A binder for this site had to cover exposed leucine, isoleucine and valine side chains while accommodating the charged and polar groups scattered among them, which are costly to bury without a partner. The surface, formed by helices and neighboring loops, belonged to an ImmA/IrrE family metallo-endopeptidase from Microbacteriaceae. The starting design was a helical minibinder of 68 residues.

Target sequence: MTDSASGAEITTAPSRDETSARGRPSLIAGRSNLPLDDRQIRIVAETFSGFDYQVPFRYEDTARTSFRVEVNEFGNEEGIVVVGRDVFPGASIIDPNSALSMKAAVAHEISHYYRWKDQTEFPELEYEYLDEALTSLDASLRFPALSPHELKQLVLDAIQRIQIYRSHIHGSAAGNPST

Starting binder: MTLIEFLIKLLENPEMEELFDEIVKKVKKREEEILASGNEDDYEDFFETIGDEEFEKLMKFLKKEYDN

Predicted starting complex, target first:
């Protein structure tokens, strides 16, 4: 349900120096690509502590902000949130995902951590929309520190993903309900 | 598992399906209006497509079901 507004008008000539922050003010999708500085790193750490100080996280400036499962030296699985520069919002606010505040993005990833611990994930690709929707709903219902605006963003994202899922079920009406 | 039961209740609730459809239609209409206007200042109003009263009713329902 999305004619994405990804920027087709921008020349694709890559540049090492100037292409980054000074592009045209346009409908640019995506999240921040500005390197994290020490102040931002501190604010992110404080945000994690404010939600749940026991949630493990680390910084990888150029990685996508995401929840991951890693195996430690004893062979045990550990969940961790990897935080990259895209934990901060981008310039475009058309897509709720692009507009989510840093705090809401952290809440979303912490909800992935809880869902992994509680074994409520849907690992199959056919449930991807439901899986992400449930994470956004869990974040919106679990964290009182989120503002009403952030709650609307998360809930709207979840509702849209749920309705996309429902559309896929009805559209694919393969006639075989079991499977 | 409580969270999975929560999702199932949402998916099987016809009142929620109708409400979600109405919300998606409002949001999609608002997005089209903003894109058609070309006025970037309207982007800050995008999430007010759902009124505060309507949103509070939704959140109360979700919290009630989530806590069950």
């Amino acid at each position: 349900m999305t004619d994405s507004a990804s920027g087709a008008e921008i020349t694709t000539a890559p540049s090492r120096d100037e292409t980054s922050a000074r592009g045209r003010p346009s409908l640019i999708a995506g999240r921040s690509n500005l390197p994290l500085d020490d102040r931002q790193i501190r604010i992110v750490a404080e945000t994690f502590s404010g939600f749940d100080y026991q949630v493990p996280f680390r910084y990888e400036d150029t990685a996508r902000t995401s929840f991951r499962v890693e195996v430690n030296e004893f062979g045990n699985e550990e969940g961790i949130v990897v935080v990259g520069r895209d934990v901060f919002p981008g310039a475009s606010i058309i897509d709720p995902n692009s507009a989510l505040s840093m705090k809401a993005a952290v809440a979303h990833e912490i909800s992935h951590y809880y869902r992994w611990k509680d074994q409520t994930e849907f690992p199959e690709l056919e449930y991807e929309y439901l899986d992400e929707a449930l994470t956004s709903l869990d974040a919106s219902l679990r964290f009182p520190a989120l503002s009403p605006h952030e709650l609307k963003q998360l809930v709207l994202d979840a509702i849209q993903r749920i309705q996309i899922y429902r559309s896929h079920i009805h559209g694919s009406a393969a006639g075989n309900p079991s499977t | 598992m409580t969270l999975i039961e929560f999702l199932i209740k949402l998916l099987e609730n016809p009142e929620m399906e109708e409400l979600f459809d109405e919300i998606v239609k409002k949001v999609k209409k608002r997005e089209e209006e903003i894109l058609a206007s070309g006025n970037e200042d309207d982007y800050e109003d995008f999430f007010e497509t759902i009124g505060d009263e309507e949103f509070e009713k939704l959140m109360k329902f979700l919290k009630k079901e989530y806590d069950n």

All structures were predicted, and every effect described here came from a computed assessment of the interface, not from an experiment.

In the starting model, binder helix 1 lay against target F122, L130 and L134, helix 2 crossed target I159, helix 3 reached target I93 and L156, and helix 4 covered target L141 and V155. Each round edited the template, meaning the best design up to that point. Target residues are labeled as such, and all others belong to the binder.

## Round 1: L3N

L3N was predicted to be harmful. In helix 1, L3 had rested on target L134, whereas the asparagine lay against target T120, and F6 took up contact with target L134. Further along the helix, L10 and L11 lost their backbone hydrogen bonds to target R166, and L11 left target L130. A new salt bridge from D21 to target R166 apparently did not compensate. The starting design remained the template.

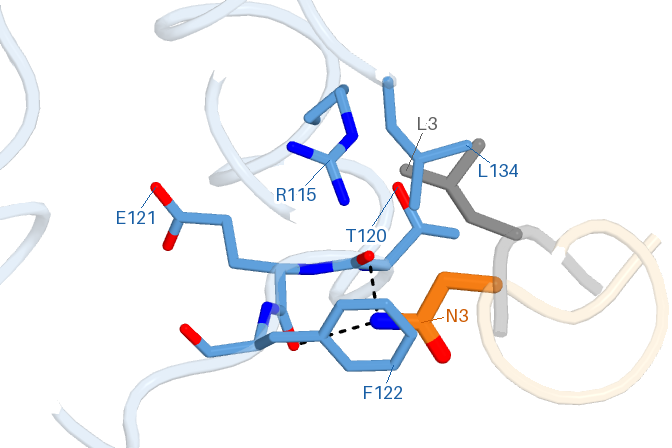
L3N near target T120, F122 and L134, with the old binder overlaid on the new pose, the old side chain gray, the new one orange and target residues blue. Each close-up shows one of several predicted models, with close polar atoms joined by dashes; the discussion ignores those that don't recur across predictions.

## Round 2: L3N+V24L+T49V

L3N+V24L+T49V gave a better predicted binder and became the template. This time N3 hydrogen-bonded to target T120 and also touched target F122 and L134. In helix 2, L24 kept the valine's contact with target Q163 and exchanged target Q160 for I159, a more natural partner for a hydrocarbon side chain. Position 49 had no consistent contact in either form.

Elsewhere, F6, L58 and L62 gained contacts with target L134, V155 and L137, respectively, although L10 and E17 left target R166. Since L3N alone had been unfavorable, one or both companion edits presumably made the difference, but their shares could not be separated.

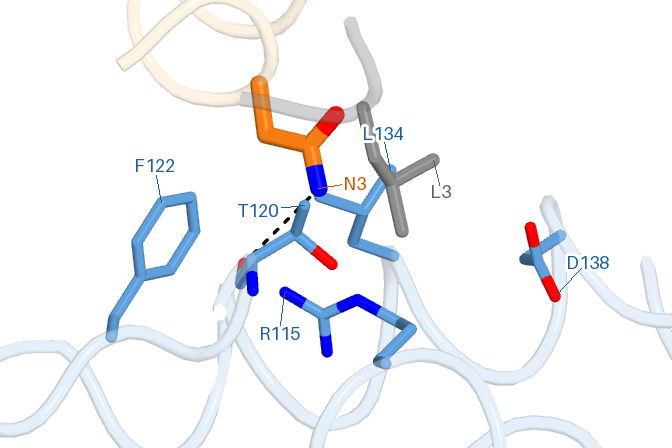
L3N among target R115, T120, F122, L134 and D138.

## Round 3: F20A+F55Y+M59F

F20A+F55Y+M59F was computed to be strongly unfavorable. In the template, F20 covered target I159 and I162, F55 lay on target L151, K152 and V155, and M59 met target L141. The variant could not be placed reliably on the target, so its contacts were unknown. Lost packing at position 20 or crowding at positions 55 and 59 could each have contributed.

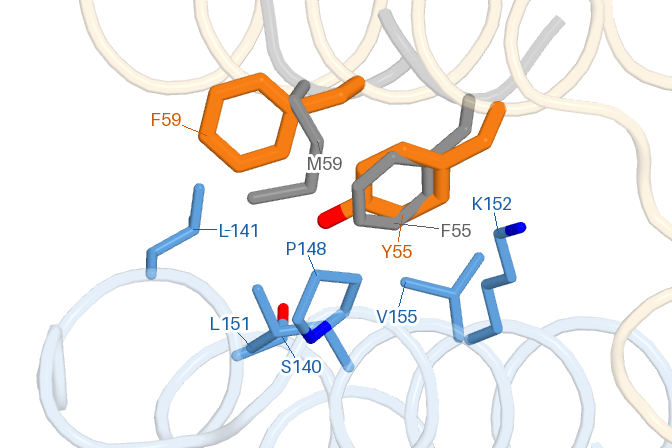
F55Y+M59F near target L141, L151, K152 and V155.

## Round 4: I23Y

I23Y produced a far poorer predicted binder. The tyrosine in helix 2 still touched target I159, but F20 lost target I162, L58 lost target V155 and L11 lost target L130. The large ring probably fitted badly where isoleucine had sat, disturbing the surrounding nonpolar packing.

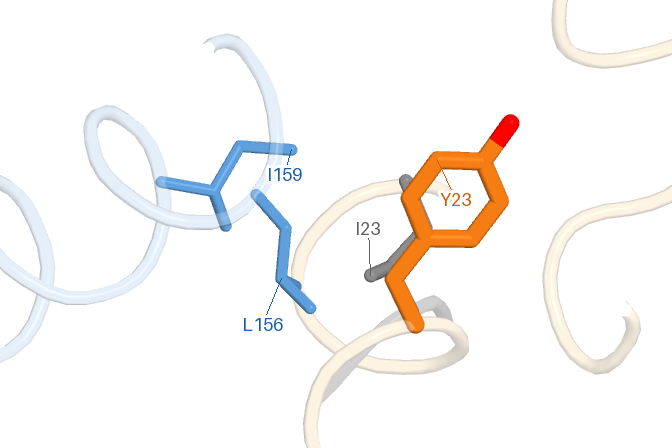
I23Y beside target L156 and I159.

## Round 5: Y43D

Y43D was predicted to be harmless, but brought no gain and was not kept. The tyrosine in helix 3 had leaned on target loop residue I93, while the aspartate found no lasting partner. That aromatic contact seemed to contribute little in this template.

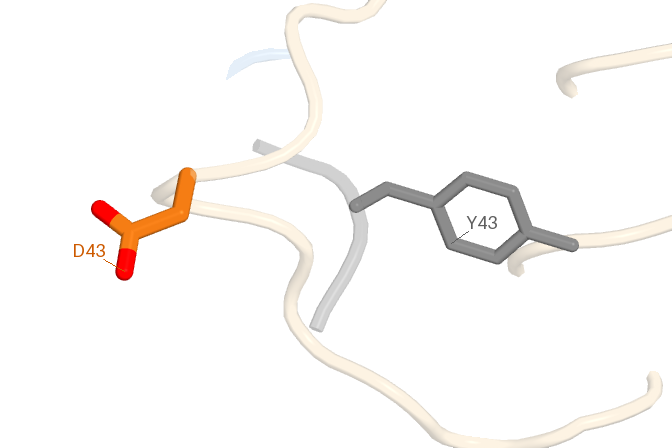
Y43D, with the old binder overlaid on the new pose and no target residue near enough to draw.

## Round 6: F6V

F6V was predicted to be very harmful. The phenylalanine had covered target L134, which the shorter valine no longer engaged. N3 also lost its hydrogen bond to target T120, L7 left target F122 and Y66 left target L134. The ring may therefore have helped to seat helix 1 as well as burying nonpolar surface.

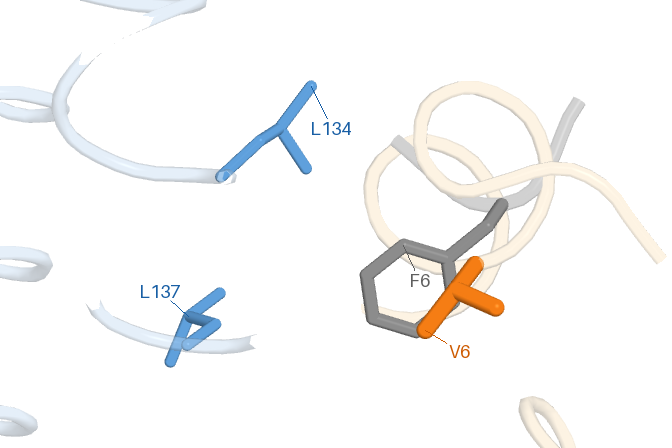
F6V beside target L134 and L137.

## Round 7: Y66Q

The computed effect of Y66Q was strongly unfavorable. Near the end of helix 4, Y66 had lain across target L134, D138 and L141 and hydrogen-bonded to that aspartate. Glutamine only grazed target D138 and L141. Tyrosine likely suited this mixed patch because it offered a ring to the leucines and a hydroxyl to the carboxylate.

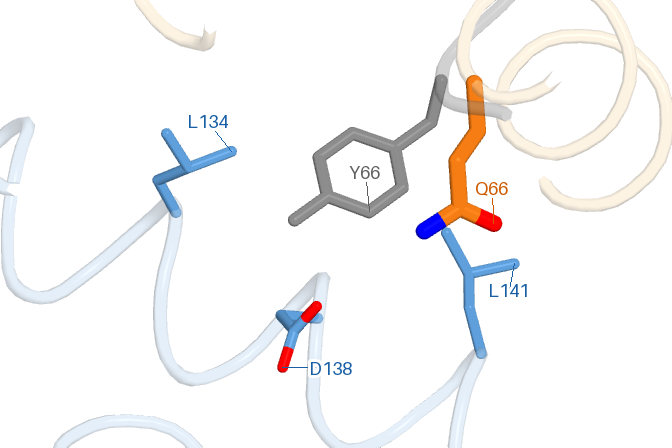
Y66Q against target L134, D138 and L141.

## Round 8: N3L+Y43T+F55L

N3L+Y43T+F55L yielded a poorer predicted binder. The restored L3 touched target R115 and L134, but its side chain could not hydrogen-bond to target T120. T43 kept contact with target I93, and L55 stayed on target L151 and K152 while trading target V155 for P148. Given the earlier tolerance of Y43D, positions 3 and 55 were the likelier causes, although neither was isolated.

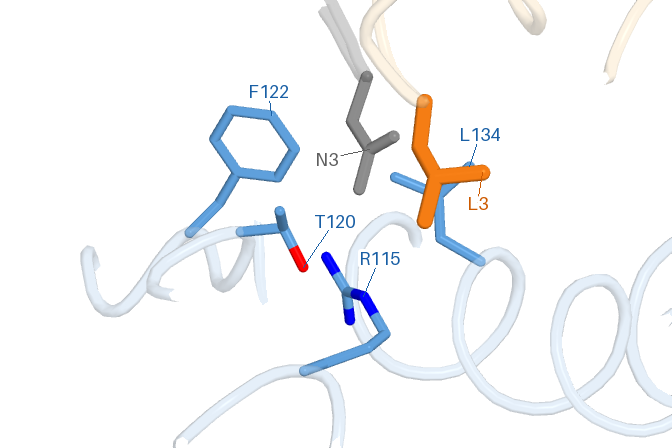
N3L among target R115, T120, F122 and L134.

## Round 9: L58I

L58I was predicted to be helpful and was carried into the template. Both isomers contacted target V155 from helix 4, and the only other change was that F46 left target I94. The contacts did not explain the gain, though moving the side-chain branch nearer the backbone may have refined the fit.

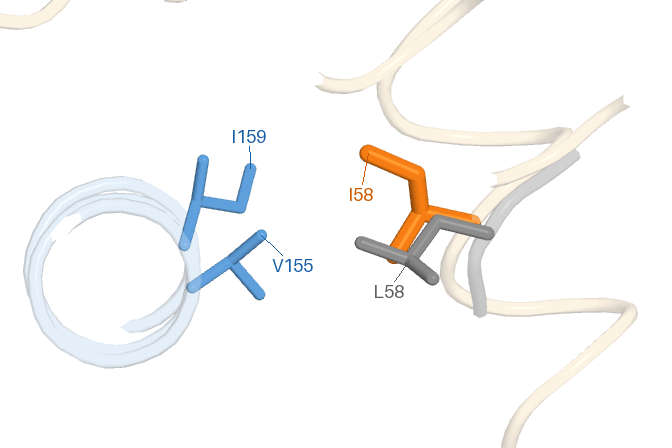
L58I beside target V155 and I159.

## Round 10: L11A

L11A was computed to be unfavorable. L11 had spanned target L130 and I162 and made a backbone hydrogen bond to target R166, whereas alanine merely brushed that arginine. The larger side chain probably both filled the nonpolar space and held the backbone in position for the bond.

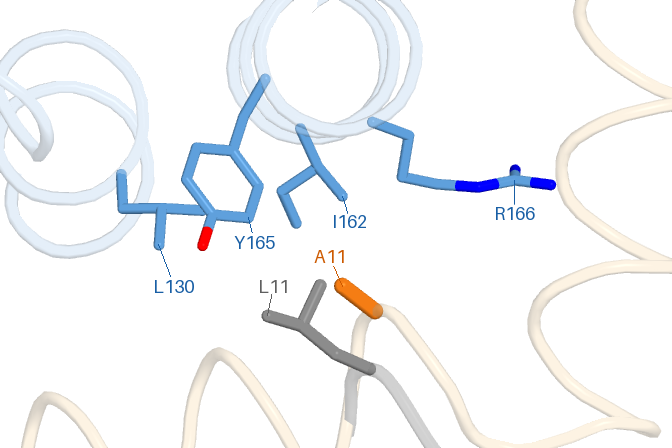
L11A near target L130, I162, Y165 and R166.

## Round 11: L7A

The prediction for L7A was essentially neutral, and the template kept its leucine. Alanine still reached target F122, suggesting that a small side chain was enough at this point on helix 1. Shifts elsewhere, including the departure of N3 and Y66 from target L134, carried no evident net cost.

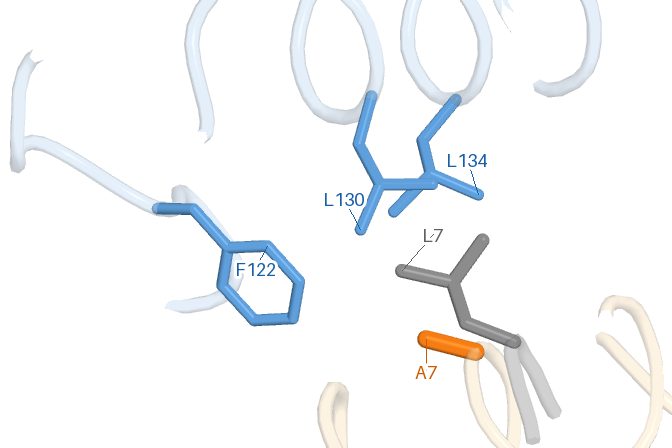
L7A near target F122, L130 and L134.

## Round 12: L10K

With L10K, the design became a much poorer predicted binder. L10 had only skimmed target L137 and I162, and the lysine made no stable contact. The binder shifted, N3 lost its hydrogen bond to the backbone of target T120, and both N3 and F6 left target L134. A charge was probably hard to accommodate in these nonpolar surroundings, however light the original contact.

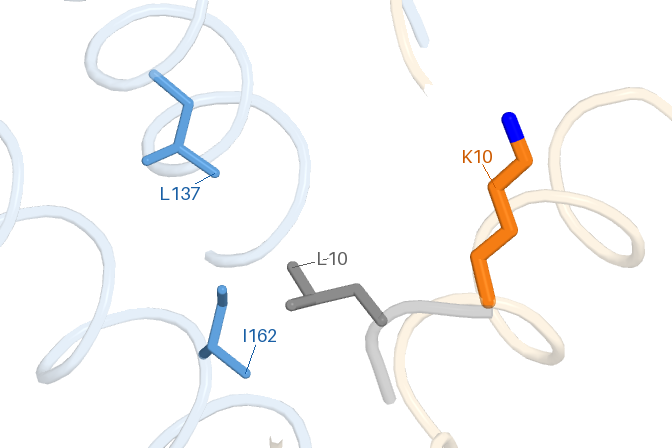
L10K near target L137 and I162.

## Round 13: D21N

D21N was computed to be neutral and was not adopted. The aspartate in helix 2 had no regular partner in the template, and the asparagine came only marginally within reach of target R166. Removing the charge thus appeared to leave the interface much as it was.

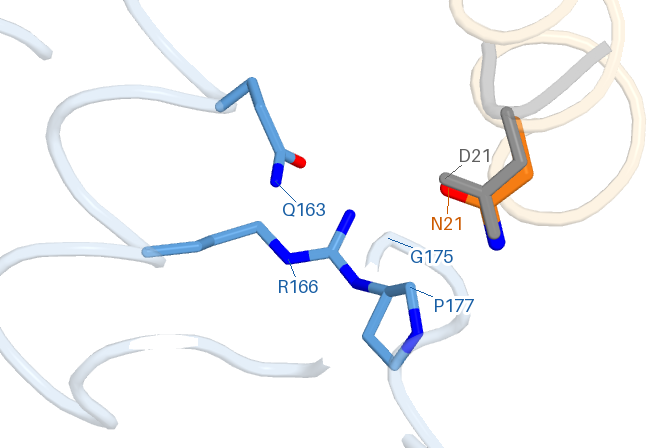
D21N near target Q163 and R166.

## Round 14: R30K+L35K+F46L

Together, R30K+L35K+F46L were predicted to be harmless, and the template was unchanged. Position 30 stayed out of contact, K35 gave up the leucine's contact with target L27, and position 46 moved from target L156 to target P96. E48 gained a hydrogen bond to target H149, while E31 and I34 left target I94 and I93. Either these loop contacts mattered little or the gains offset the losses.

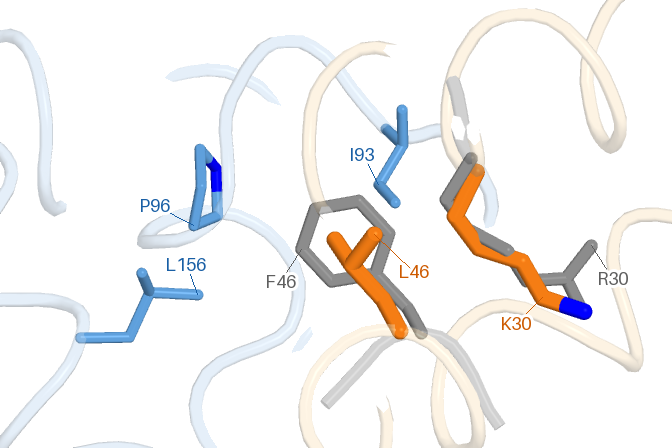
R30K+F46L with target I93, P96 and L156.

## Round 15: E17Q+E40A+L62K

E17Q+E40A+L62K was computed to be highly unfavorable. Q17 lost a faint contact with target R166, and A40 settled on target P25. L62 had covered target L137 and L141, but lysine retained only the latter. The binder moved, and N3 switched its hydrogen bond from target T120 to target D138. Placing a charge against the leucines was the most plausible cause, although L62K was not tested alone.

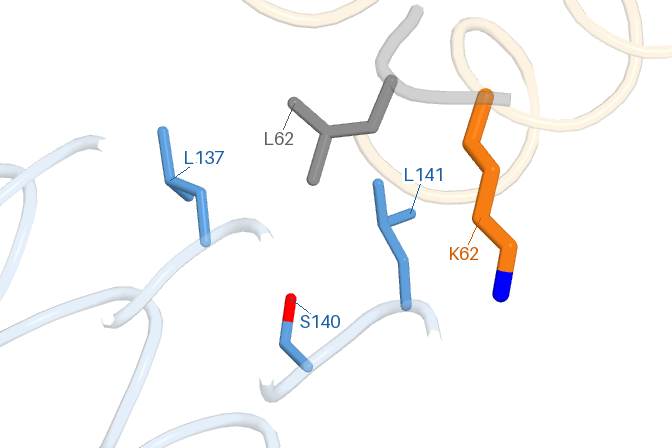
L62K beside target L137, S140 and L141.

## Round 16: K63P

K63P was predicted to be severely harmful. The lysine had rested on target L141, which proline scarcely reached, and N3 lost its bond to the backbone of target T120. New contacts with target Q163 and R166 did not make up the difference. Proline lacks the amide hydrogen used in helical bonding, so it probably distorted the part of helix 4 carrying L62 and Y66.

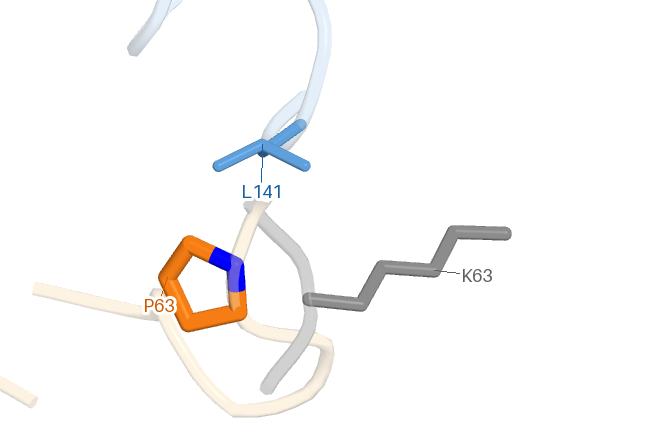
K63P beside target L141.

## Round 17: E40R

E40R made neither a better nor a poorer predicted binder and was not retained. This loop glutamate had lightly touched target R24, S26 and I93, while arginine lay against target L27 and I93. The tolerance of a charge reversal suggested an exposed position with little electrostatic preference.

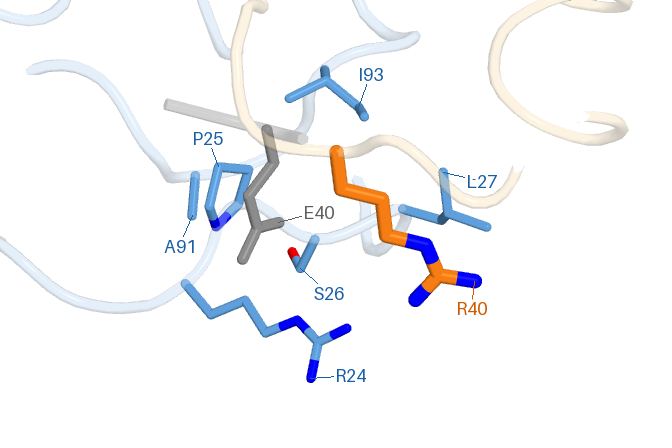
E40R near target R24, S26, L27 and I93.

## The resulting design

The best design was the template from round 9, carrying L3N+V24L+T49V+L58I. It was a far better predicted binder than the starting design, and its interface was modelled with confidence.

Final binder: MTNIEFLIKLLENPEMEELFDEILKKVKKREEEILASGNEDDYEDFFEVIGDEEFEKIMKFLKKEYDN

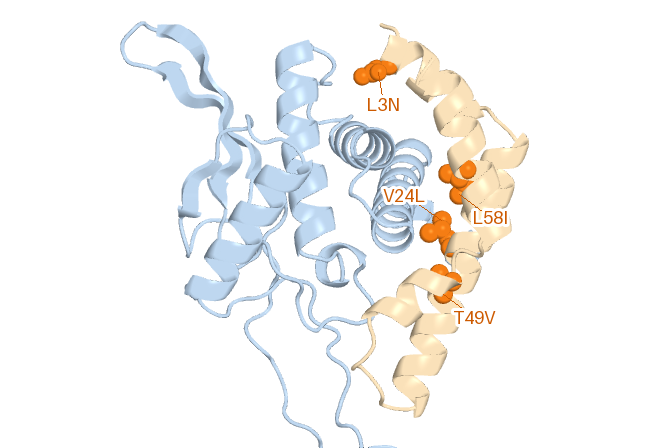
The whole final complex, with the target pale blue, the binder pale orange and side chains that differ from the start as orange spheres.

## What the predictions favored

The predictions favored nonpolar cover over the target's helices. Aromatic F6 and Y66 suited the strip formed by target L134, L137 and L141, with the tyrosine also bonding to target D138, and leucine was preferred to alanine at position 11, between target L130 and I162. Isoleucine outperformed tyrosine at position 23, on target I159, and leucine at position 58, on target V155. F20, L24, F55, M59 and L62 extended this face, but were edited only in combinations.

Polar contacts bordered the face. N3 bonded to the backbone of target T120, although it entered the template only alongside other edits. E48 and D52 formed salt bridges with target K152, and nearby F47 packed broadly around target A99 and L156, but none of these three was tested. Positions 7, 21, 40 and 43 tolerated the single edits tried, as did 30, 35 and 46 as a group.

The changes to avoid, according to the predictions, were shrinking F6 or L11, removing the Y66 ring, adding aromatic bulk at position 23, putting proline into helix 4 at position 63, and placing a charged side chain such as lysine at position 10 or, less certainly, 62.